# Nanobody mutations against a bacterial thymidine kinase

The target is a bacterial thymidine kinase: MAKLYFRYGVMGSSKTANALMVRYNYEERGQEALLVKPAIDQRDGARFVASRAGLSNPCIYFSDLRAMSPEELKPYACVIVDEAQFLSKEEVQYLTHLVDDLNLPVICYGLRADFRGDLFPGSQELLSCADIIEEIKTICWCGKKATCNARFDAQGHVLKEGEQVVLGANDQYIGLCRKHWKEGNLGPDWRKTLPGEAE

The starting nanobody, numbered sequentially: QVKLQESGGGLVQPGESLTLSCAVSVRLSSVSAVGWYRQAPGKQREMVASILRSGLTLYLDSVKGRFTVSRDNTKNTVKLQMNSLKPEDTAIYYCNANVPEEGGFQNYWGQGTQVTVSS

Computed backbone of the complex, before any changes:
Amino acid sequence: MAKLYFRYGVMGSSKTANALMVRYNYEERGQEALLVKPAIDQRDGARFVASRAGLSNPCIYFSDLRAMSPEELKPYACVIVDEAQFLSKEEVQYLTHLVDDLNLPVICYGLRADFRGDLFPGSQELLSCADIIEEIKTICWCGKKATCNARFDAQGHVLKEGEQVVLGANDQYIGLCRKHWKEGNLGPDWRKTLPGEAE
Amino acid sequence: QVKLQESGGGLVQPGESLTLSCAVSVRLSSVSAVGWYRQAPGKQREMVASILRSGLTLYLDSVKGRFTVSRDNTKNTVKLQMNSLKPEDTAIYYCNANVPEEGGFQNYWGQGTQVTVSS
């Protein structure tokens, strides 16, 4: 019987690499997994998902998934949704339909909470209704489990307020344990996490 | 390992049609996706049309309805029919194959074929 999965992690927990590995495992067995992302995320190019290794994979938008007939969905062994925190309640309910009525497994990857400590809408609904909820674990600079997303500016200031979603922002994100998130403490080597910083 | 060879590019007038063809050195049934990308000078490479293993076709919004991607698994060829061409379609067009290999996916690219739509 098909299940709805929610696999969440903080920034730096390799969620997208995990999603692409699931796609690979299906394709290696001669099956196909349908990779889906929200239209809001086009930084990797339209209809692509890229890992940090620079590998690109074709995907569809959620609206494309919504428009597919049951017949068009039959070839797929599962649906993989990346960036699932951005889904609406109605979109998550649609995924439950794929699971319940079409017996189609759905695996959602995303964040749980934003940099303010508030749940994303898709994450809230998935936490409520997913059959299996799993944490993709990573660590804070201190060695403890990272459970919070910290957003910081180029000067190293941790932001606690602002819009939940800011597309195209230059701010950086890092996973921290709750203690260091509360303190705004990025650790002694936070500048080494900045991509492309000139000395 | 996977080789892709494009043909069919050229210079055309606005409103005319072209057919691009791509010969693929492996069975198309063994690739996860094949398709066409384009890159205009000073712009990022963008997907124009793609066919997934299932046969699902994807199109860039600005070409939908004008372009048609197809594949022939017997001949190992992928075609892009481009109708109602516009100057904005001027670019180098690349054939691409997305192939599962060694724990991940590898993208293979052709050399590209120039399409120029005169203004």

Every structure and binding effect here is computed, not measured.

## 1. N98Y

We begin with N98Y in the nanobody's CDR3, and predicted affinity falls sharply. N98 hydrogen-bonds to the target's R23 and S56 backbone and rests against its P58. With tyrosine, no reliable complex emerges, perhaps because the ring is too large for this polar spot.

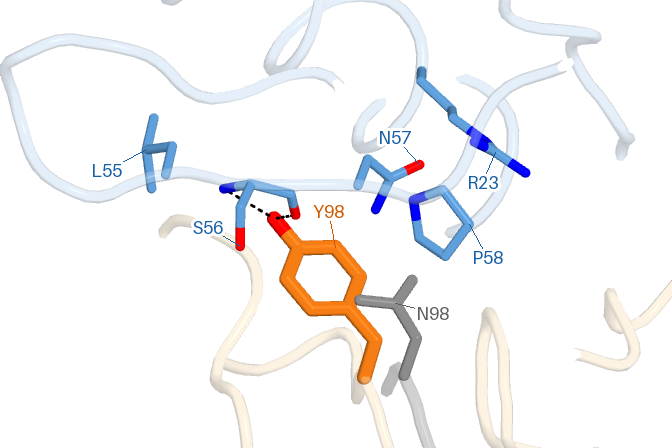
N98Y near target R23, S56 and P58, with the old side chain gray, the new one orange and target residues blue. Here and below, any dashes link polar atoms that lie close in one sampled model; some don't hold up in repeat predictions, and the text doesn't count them.

## 2. S32A

S32A, in CDR1, leaves predicted affinity about the same. Serine hydrogen-bonds to target E27, while alanine simply sits against it, so that bond seems dispensable. We keep the starting design.

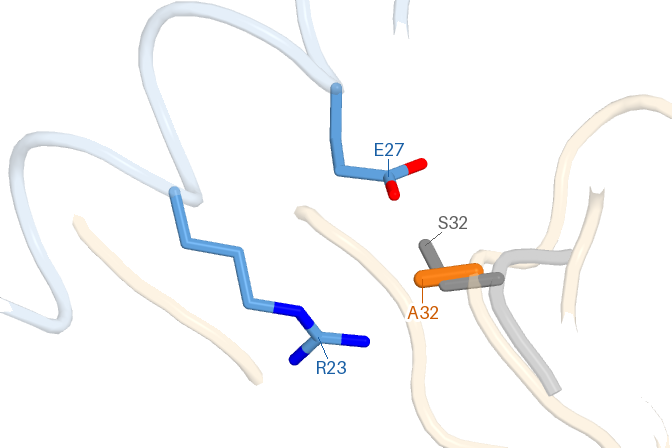
S32A beside target R23 and E27.

## 3. L52N/Y59F/N107W

L52N/Y59F/N107W is predicted to bind far worse. In CDR2, L52 lies against target P58 and Y59 grazes target R47; in CDR3, N107 bonds to the target's S56 backbone. The mutant has no dependable placement, and we cannot single out a cause.

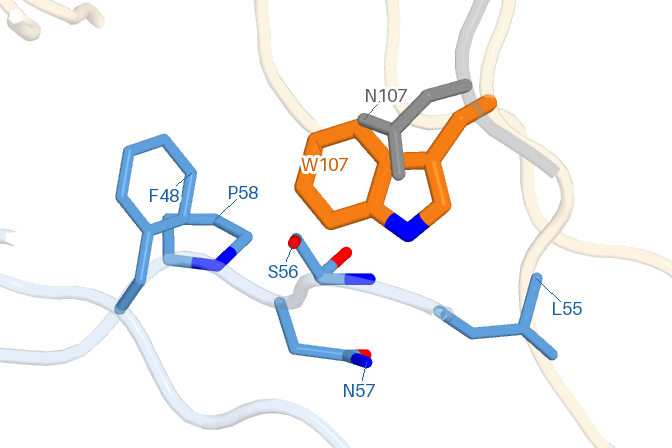
N107W near target F48 and S56, overlaid on the earlier pose.

## 4. N98T/P100Y/E102D

For N98T/P100Y/E102D, the predicted effect is strongly negative, and the binding mode becomes uncertain. Nanobody P100 normally meets target Y24 and E27, while E102 only brushes Y24. Losing proline may loosen CDR3, and threonine may fall short of N98's partners.

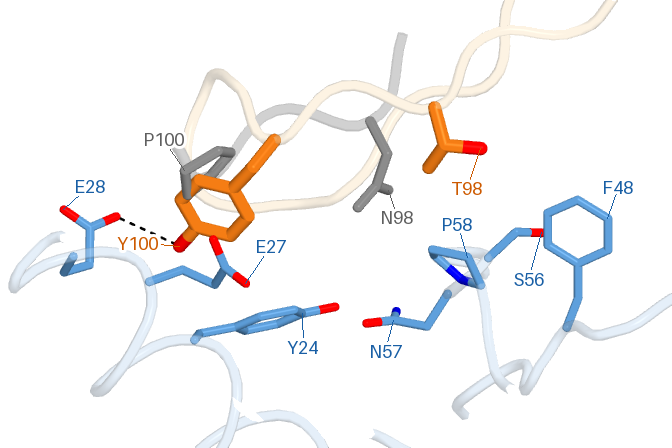
P100Y and N98T near target Y24, E27, S56 and P58.

## 5. R53K/S54N/N107L

R53K/S54N/N107L is expected to reduce affinity greatly. In CDR2, R53 forms a salt bridge with target E27, and S54 nestles against target P75 and Y76, hydrogen-bonding to the latter. Lysine keeps the charge but changes the geometry, asparagine adds bulk, and leucine lacks N107's amide. Any of these could explain why no convincing complex forms.

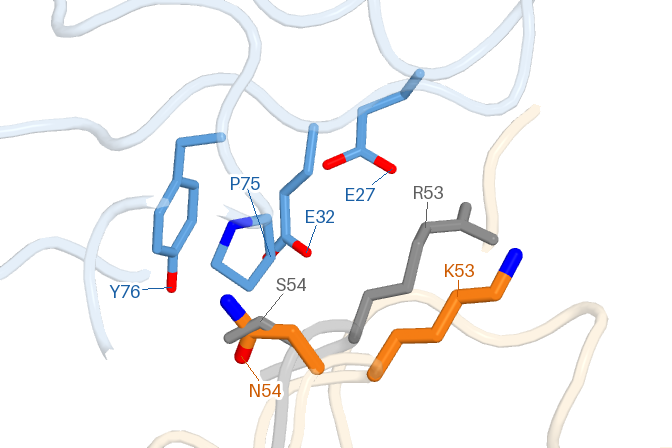
S54N and R53K near target E27, E32, P75 and Y76, overlaid on the earlier pose.

## 6. N107S

With N107S alone, predicted affinity drops steeply. The asparagine's bond to the target's S56 backbone gives way to an uncertain pose. Serine is polar too, so reach probably matters here.

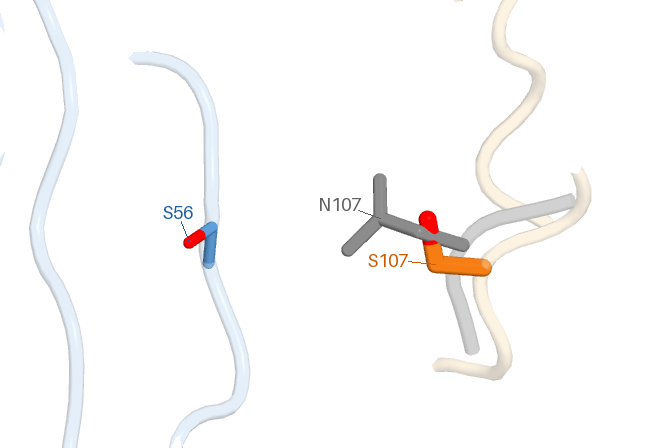
N107S beside target S56, overlaid on the earlier pose.

## 7. Y59N/N98T/G103V

Y59N/N98T/G103V is predicted to bind much worse, with no trustworthy pose. Besides altering the peripheral Y59 and removing N98's amide, it puts a branched side chain on G103, whose backbone bonds to target Y24. That CDR3 turn may depend on glycine's flexibility.

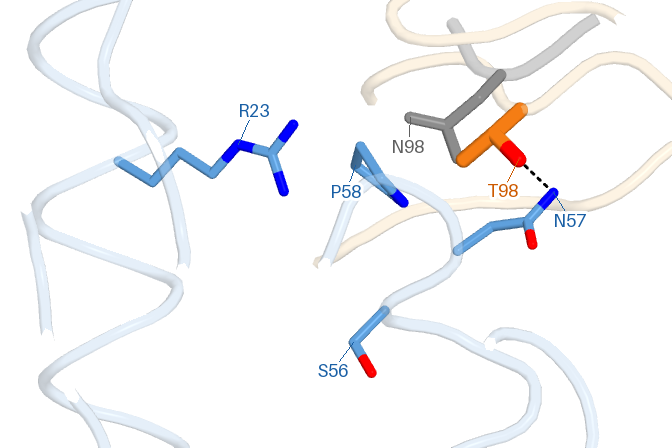
N98T near target R23, S56 and P58.

## 8. S32R/R53T/G103S

S32R/R53T/G103S has a large negative predicted effect. It changes two nanobody partners of target E27, along with the glycine that bonds to target Y24. No clear binding mode remains, so an arginine at 32 apparently cannot rescue this combination.

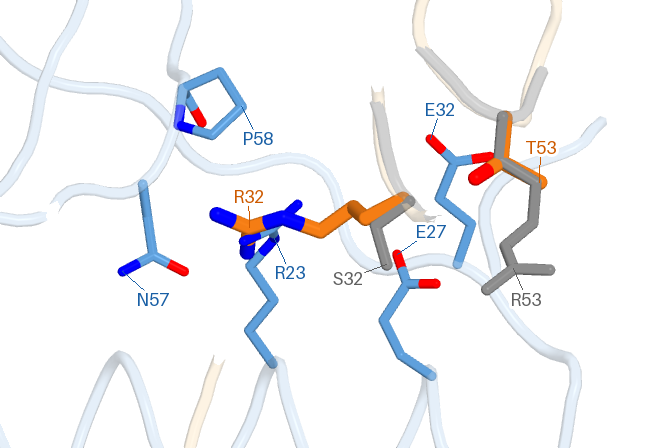
S32R and R53T near target R23, E27 and E32, overlaid on the earlier pose.

## 9. L52R

With L52R, predicted affinity rises sharply. Leucine lies against target P58, whereas the longer, polar arginine hydrogen-bonds to the target's C59 backbone. Nanobody Y37, L58 and W109 also gain packing against target A46, D64 and F48, respectively. Nanobody D61 loses its salt bridge to target R47, and P100 its contact with target E27. The benefit may come from this wider settling of the interface. L52R becomes the running best.

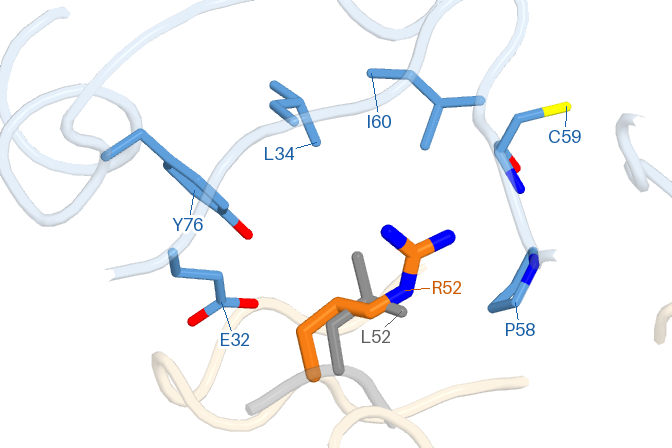
L52R near target P58, C59 and I60.

## 10. S32D/N96D/F105R

Added to L52R, S32D/N96D/F105R is expected to reduce affinity severely, and the pose is unresolved. Aspartate at 32 would face the like-charged target E27, and N96 only skims target F48. Nanobody F105 fits among target R23, Y24, E27 and N57, where arginine would trade a snug ring for a flexible charge.

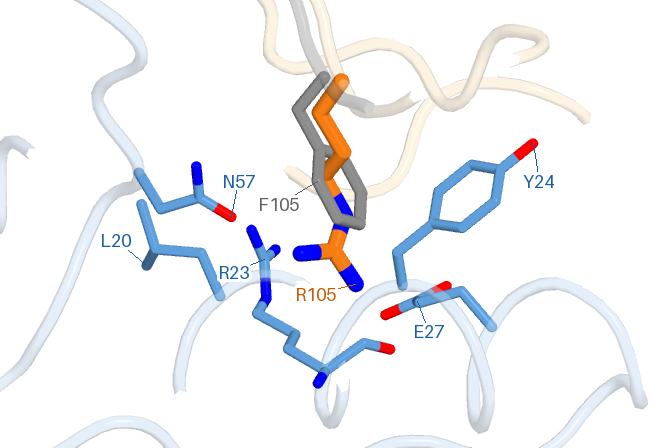
F105R near target R23, Y24, E27 and N57, overlaid on the earlier pose.

## 11. S32L/G103N/G104S

Predicted affinity falls a long way with S32L/G103N/G104S. Leucine cannot make serine's bond to target E27, although alanine managed without it. Both CDR3 glycines lie just within reach of target Y24. Added bulk or altered loop shape could explain the lack of a reliable complex.

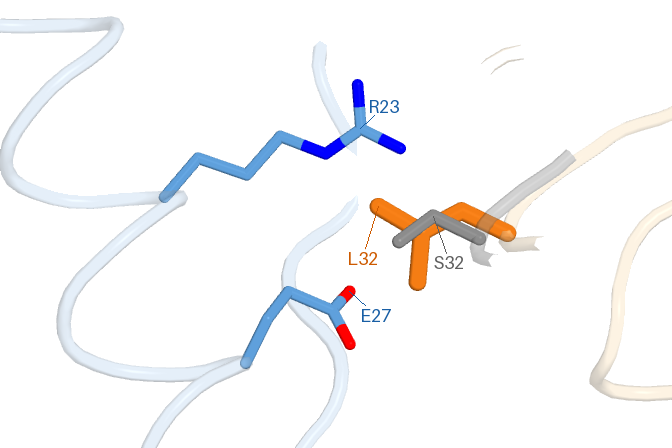
S32L beside target R23 and E27.

## 12. A33T/V34M/G104Q

A33T/V34M/G104Q is predicted to bind far worse, despite new contacts. Nanobody T33 now presses on target P58, Q104 reaches target L55, and S32 bonds to target R23. But nanobody R52 loses its C59 bond and approaches the like-charged R23, while Y37 and S54 lose some packing. Position 34 has no steady target contact either way, so methionine could be disturbing the nanobody from within.

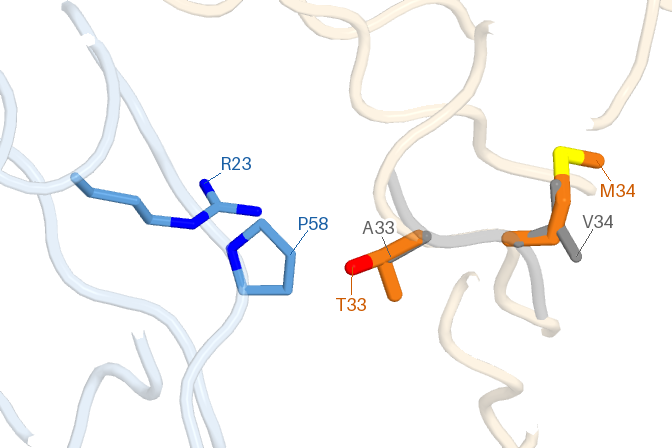
A33T and V34M near target R23 and P58.

## 13. S32N

On the L52R background, S32N has a strongly negative predicted effect. Serine's bond to target E27 is replaced by an uncertain pose. Asparagine can hydrogen-bond too, so the contacts leave this unexplained.

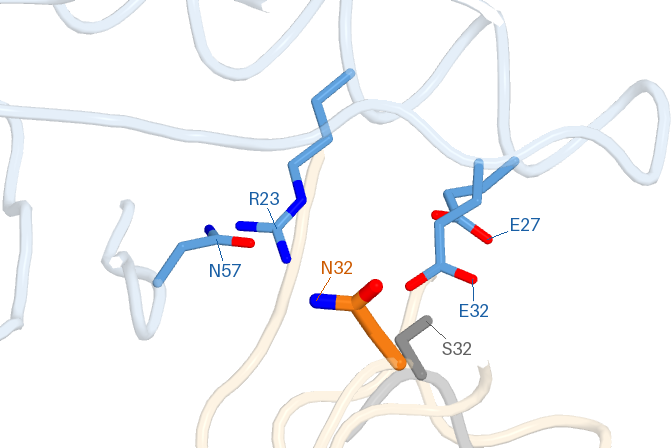
S32N near target R23, E27 and E32.

## 14. R52H/S54T/N98T

R52H/S54T/N98T lowers predicted affinity drastically, leaving no credible placement. Histidine is shorter than the arginine that reaches target C59, threonine at 54 may crowd target P75 and Y76, and N98's bond to target R23 is again at stake.

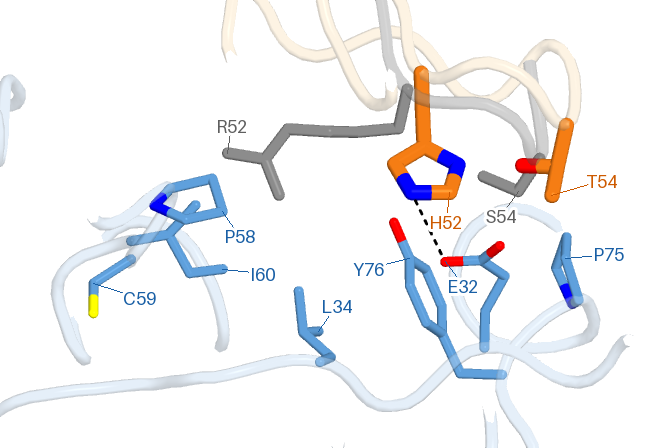
R52H and S54T near target C59, P75 and Y76.

## 15. S30R/A33I/E102R

S30R/A33I/E102R is expected to enhance affinity. Nanobody I33 makes nonpolar contact with target P58, which alanine hardly reaches, and S32 gains a bond to target R23. R30 has no steady partner and R102 only grazes target Y24, though their charge may suit the acidic patch around target E27. R52's bond to C59 and Y37's contact with A46 disappear.

Threonine at 33 also reached P58, so that contact alone cannot take the credit. All three mutations join the running best.

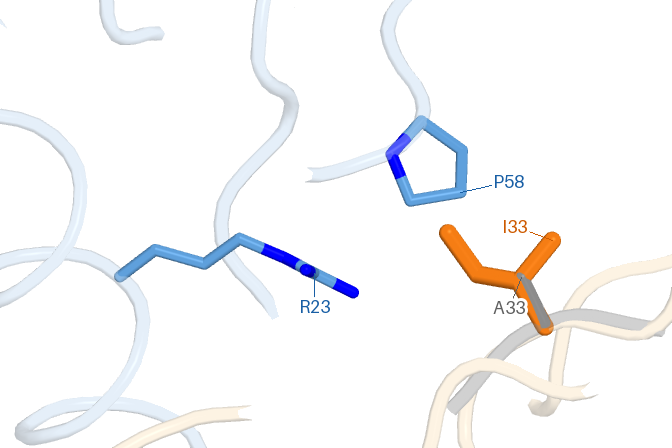
A33I beside target R23 and P58.

## 16. S32N/T57I/G104Y

With S32N/T57I/G104Y, predicted affinity rises. Nanobody N32 keeps serine's bonds to target R23 and E27 and adds one to target E32. Y104 lays its ring against target L55, while position 57 still has no steady contact. Nanobody R45 gains a backbone bond with target A46, and P100 regains target E27, though S54 loses its backbone bond to target E32 and F105 its contact with target N57.

Recall that S32N was strongly unfavorable on the earlier background: its effect seems to depend on its neighbors. We carry all three forward.

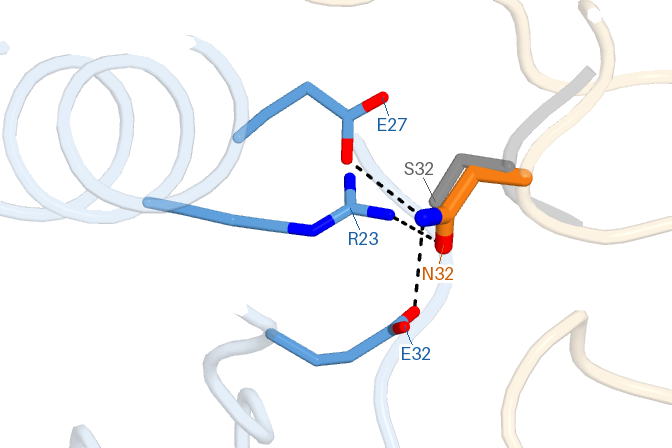
S32N among target R23, E27 and E32.

## 17. Y104R

Y104R makes little difference to predicted affinity. Arginine only brushes target Y24 and L55, and the bonds from nanobody N32 to target E32 and from R45 to target A46 vanish. Those bonds and the ring's packing appear nonessential. We keep tyrosine.

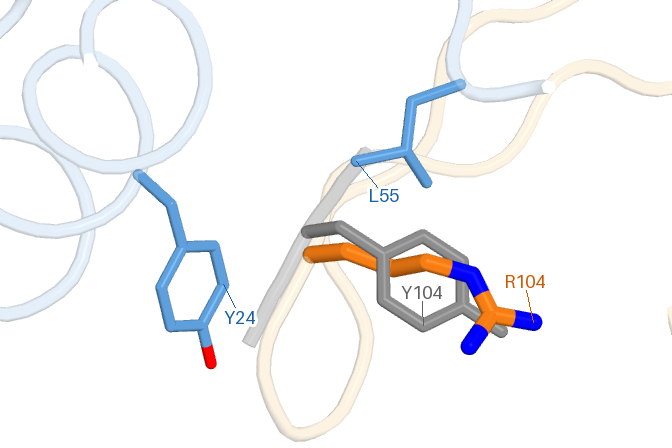
Y104R near target Y24 and L55.

## What this target wants

The best design overall is mutant 16, carrying S30R/S32N/A33I/L52R/T57I/E102R/G104Y. It has a confidently modelled interface and is predicted to bind far better than the start.

Its sequence: QVKLQESGGGLVQPGESLTLSCAVSVRLSRVNIVGWYRQAPGKQREMVASIRRSGLILYLDSVKGRFTVSRDNTKNTVKLQMNSLKPEDTAIYYCNANVPERGYFQNYWGQGTQVTVSS

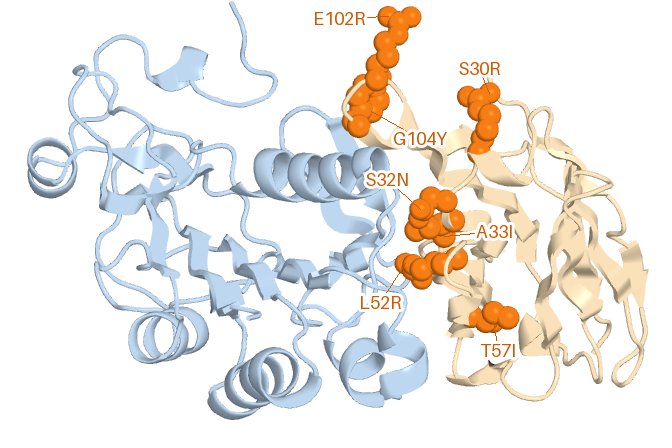
The final complex, with the target pale blue, the nanobody pale orange and mutated side chains as orange spheres.

Along the target helix bearing R23, Y24 and E27, the predictions favor a mix of polar and ring contacts: nanobody R53 for the salt bridge, N98 for a hydrogen bond, and P100 and F105 for packing, with G103 in the turn. At the target's S56 backbone, they favor the reach of N107's amide.

Around that center, the favored design offers nonpolar surface: nanobody I33 against target P58, Y37 and W109 against F48, L56 against M68, and L58 against I60. The small, polar S54 suits target P75 and Y76. Arginine at 52 gives the only isolated predicted gain, although its C59 bond does not persist.

Nanobody position 104 accepts tyrosine or arginine, while 32 takes a small residue or, in the right setting, asparagine. The predictions argue most directly against N98Y and N107S. They also discourage replacing R53, S54, P100, G103 or F105, but that evidence comes only from combined mutations.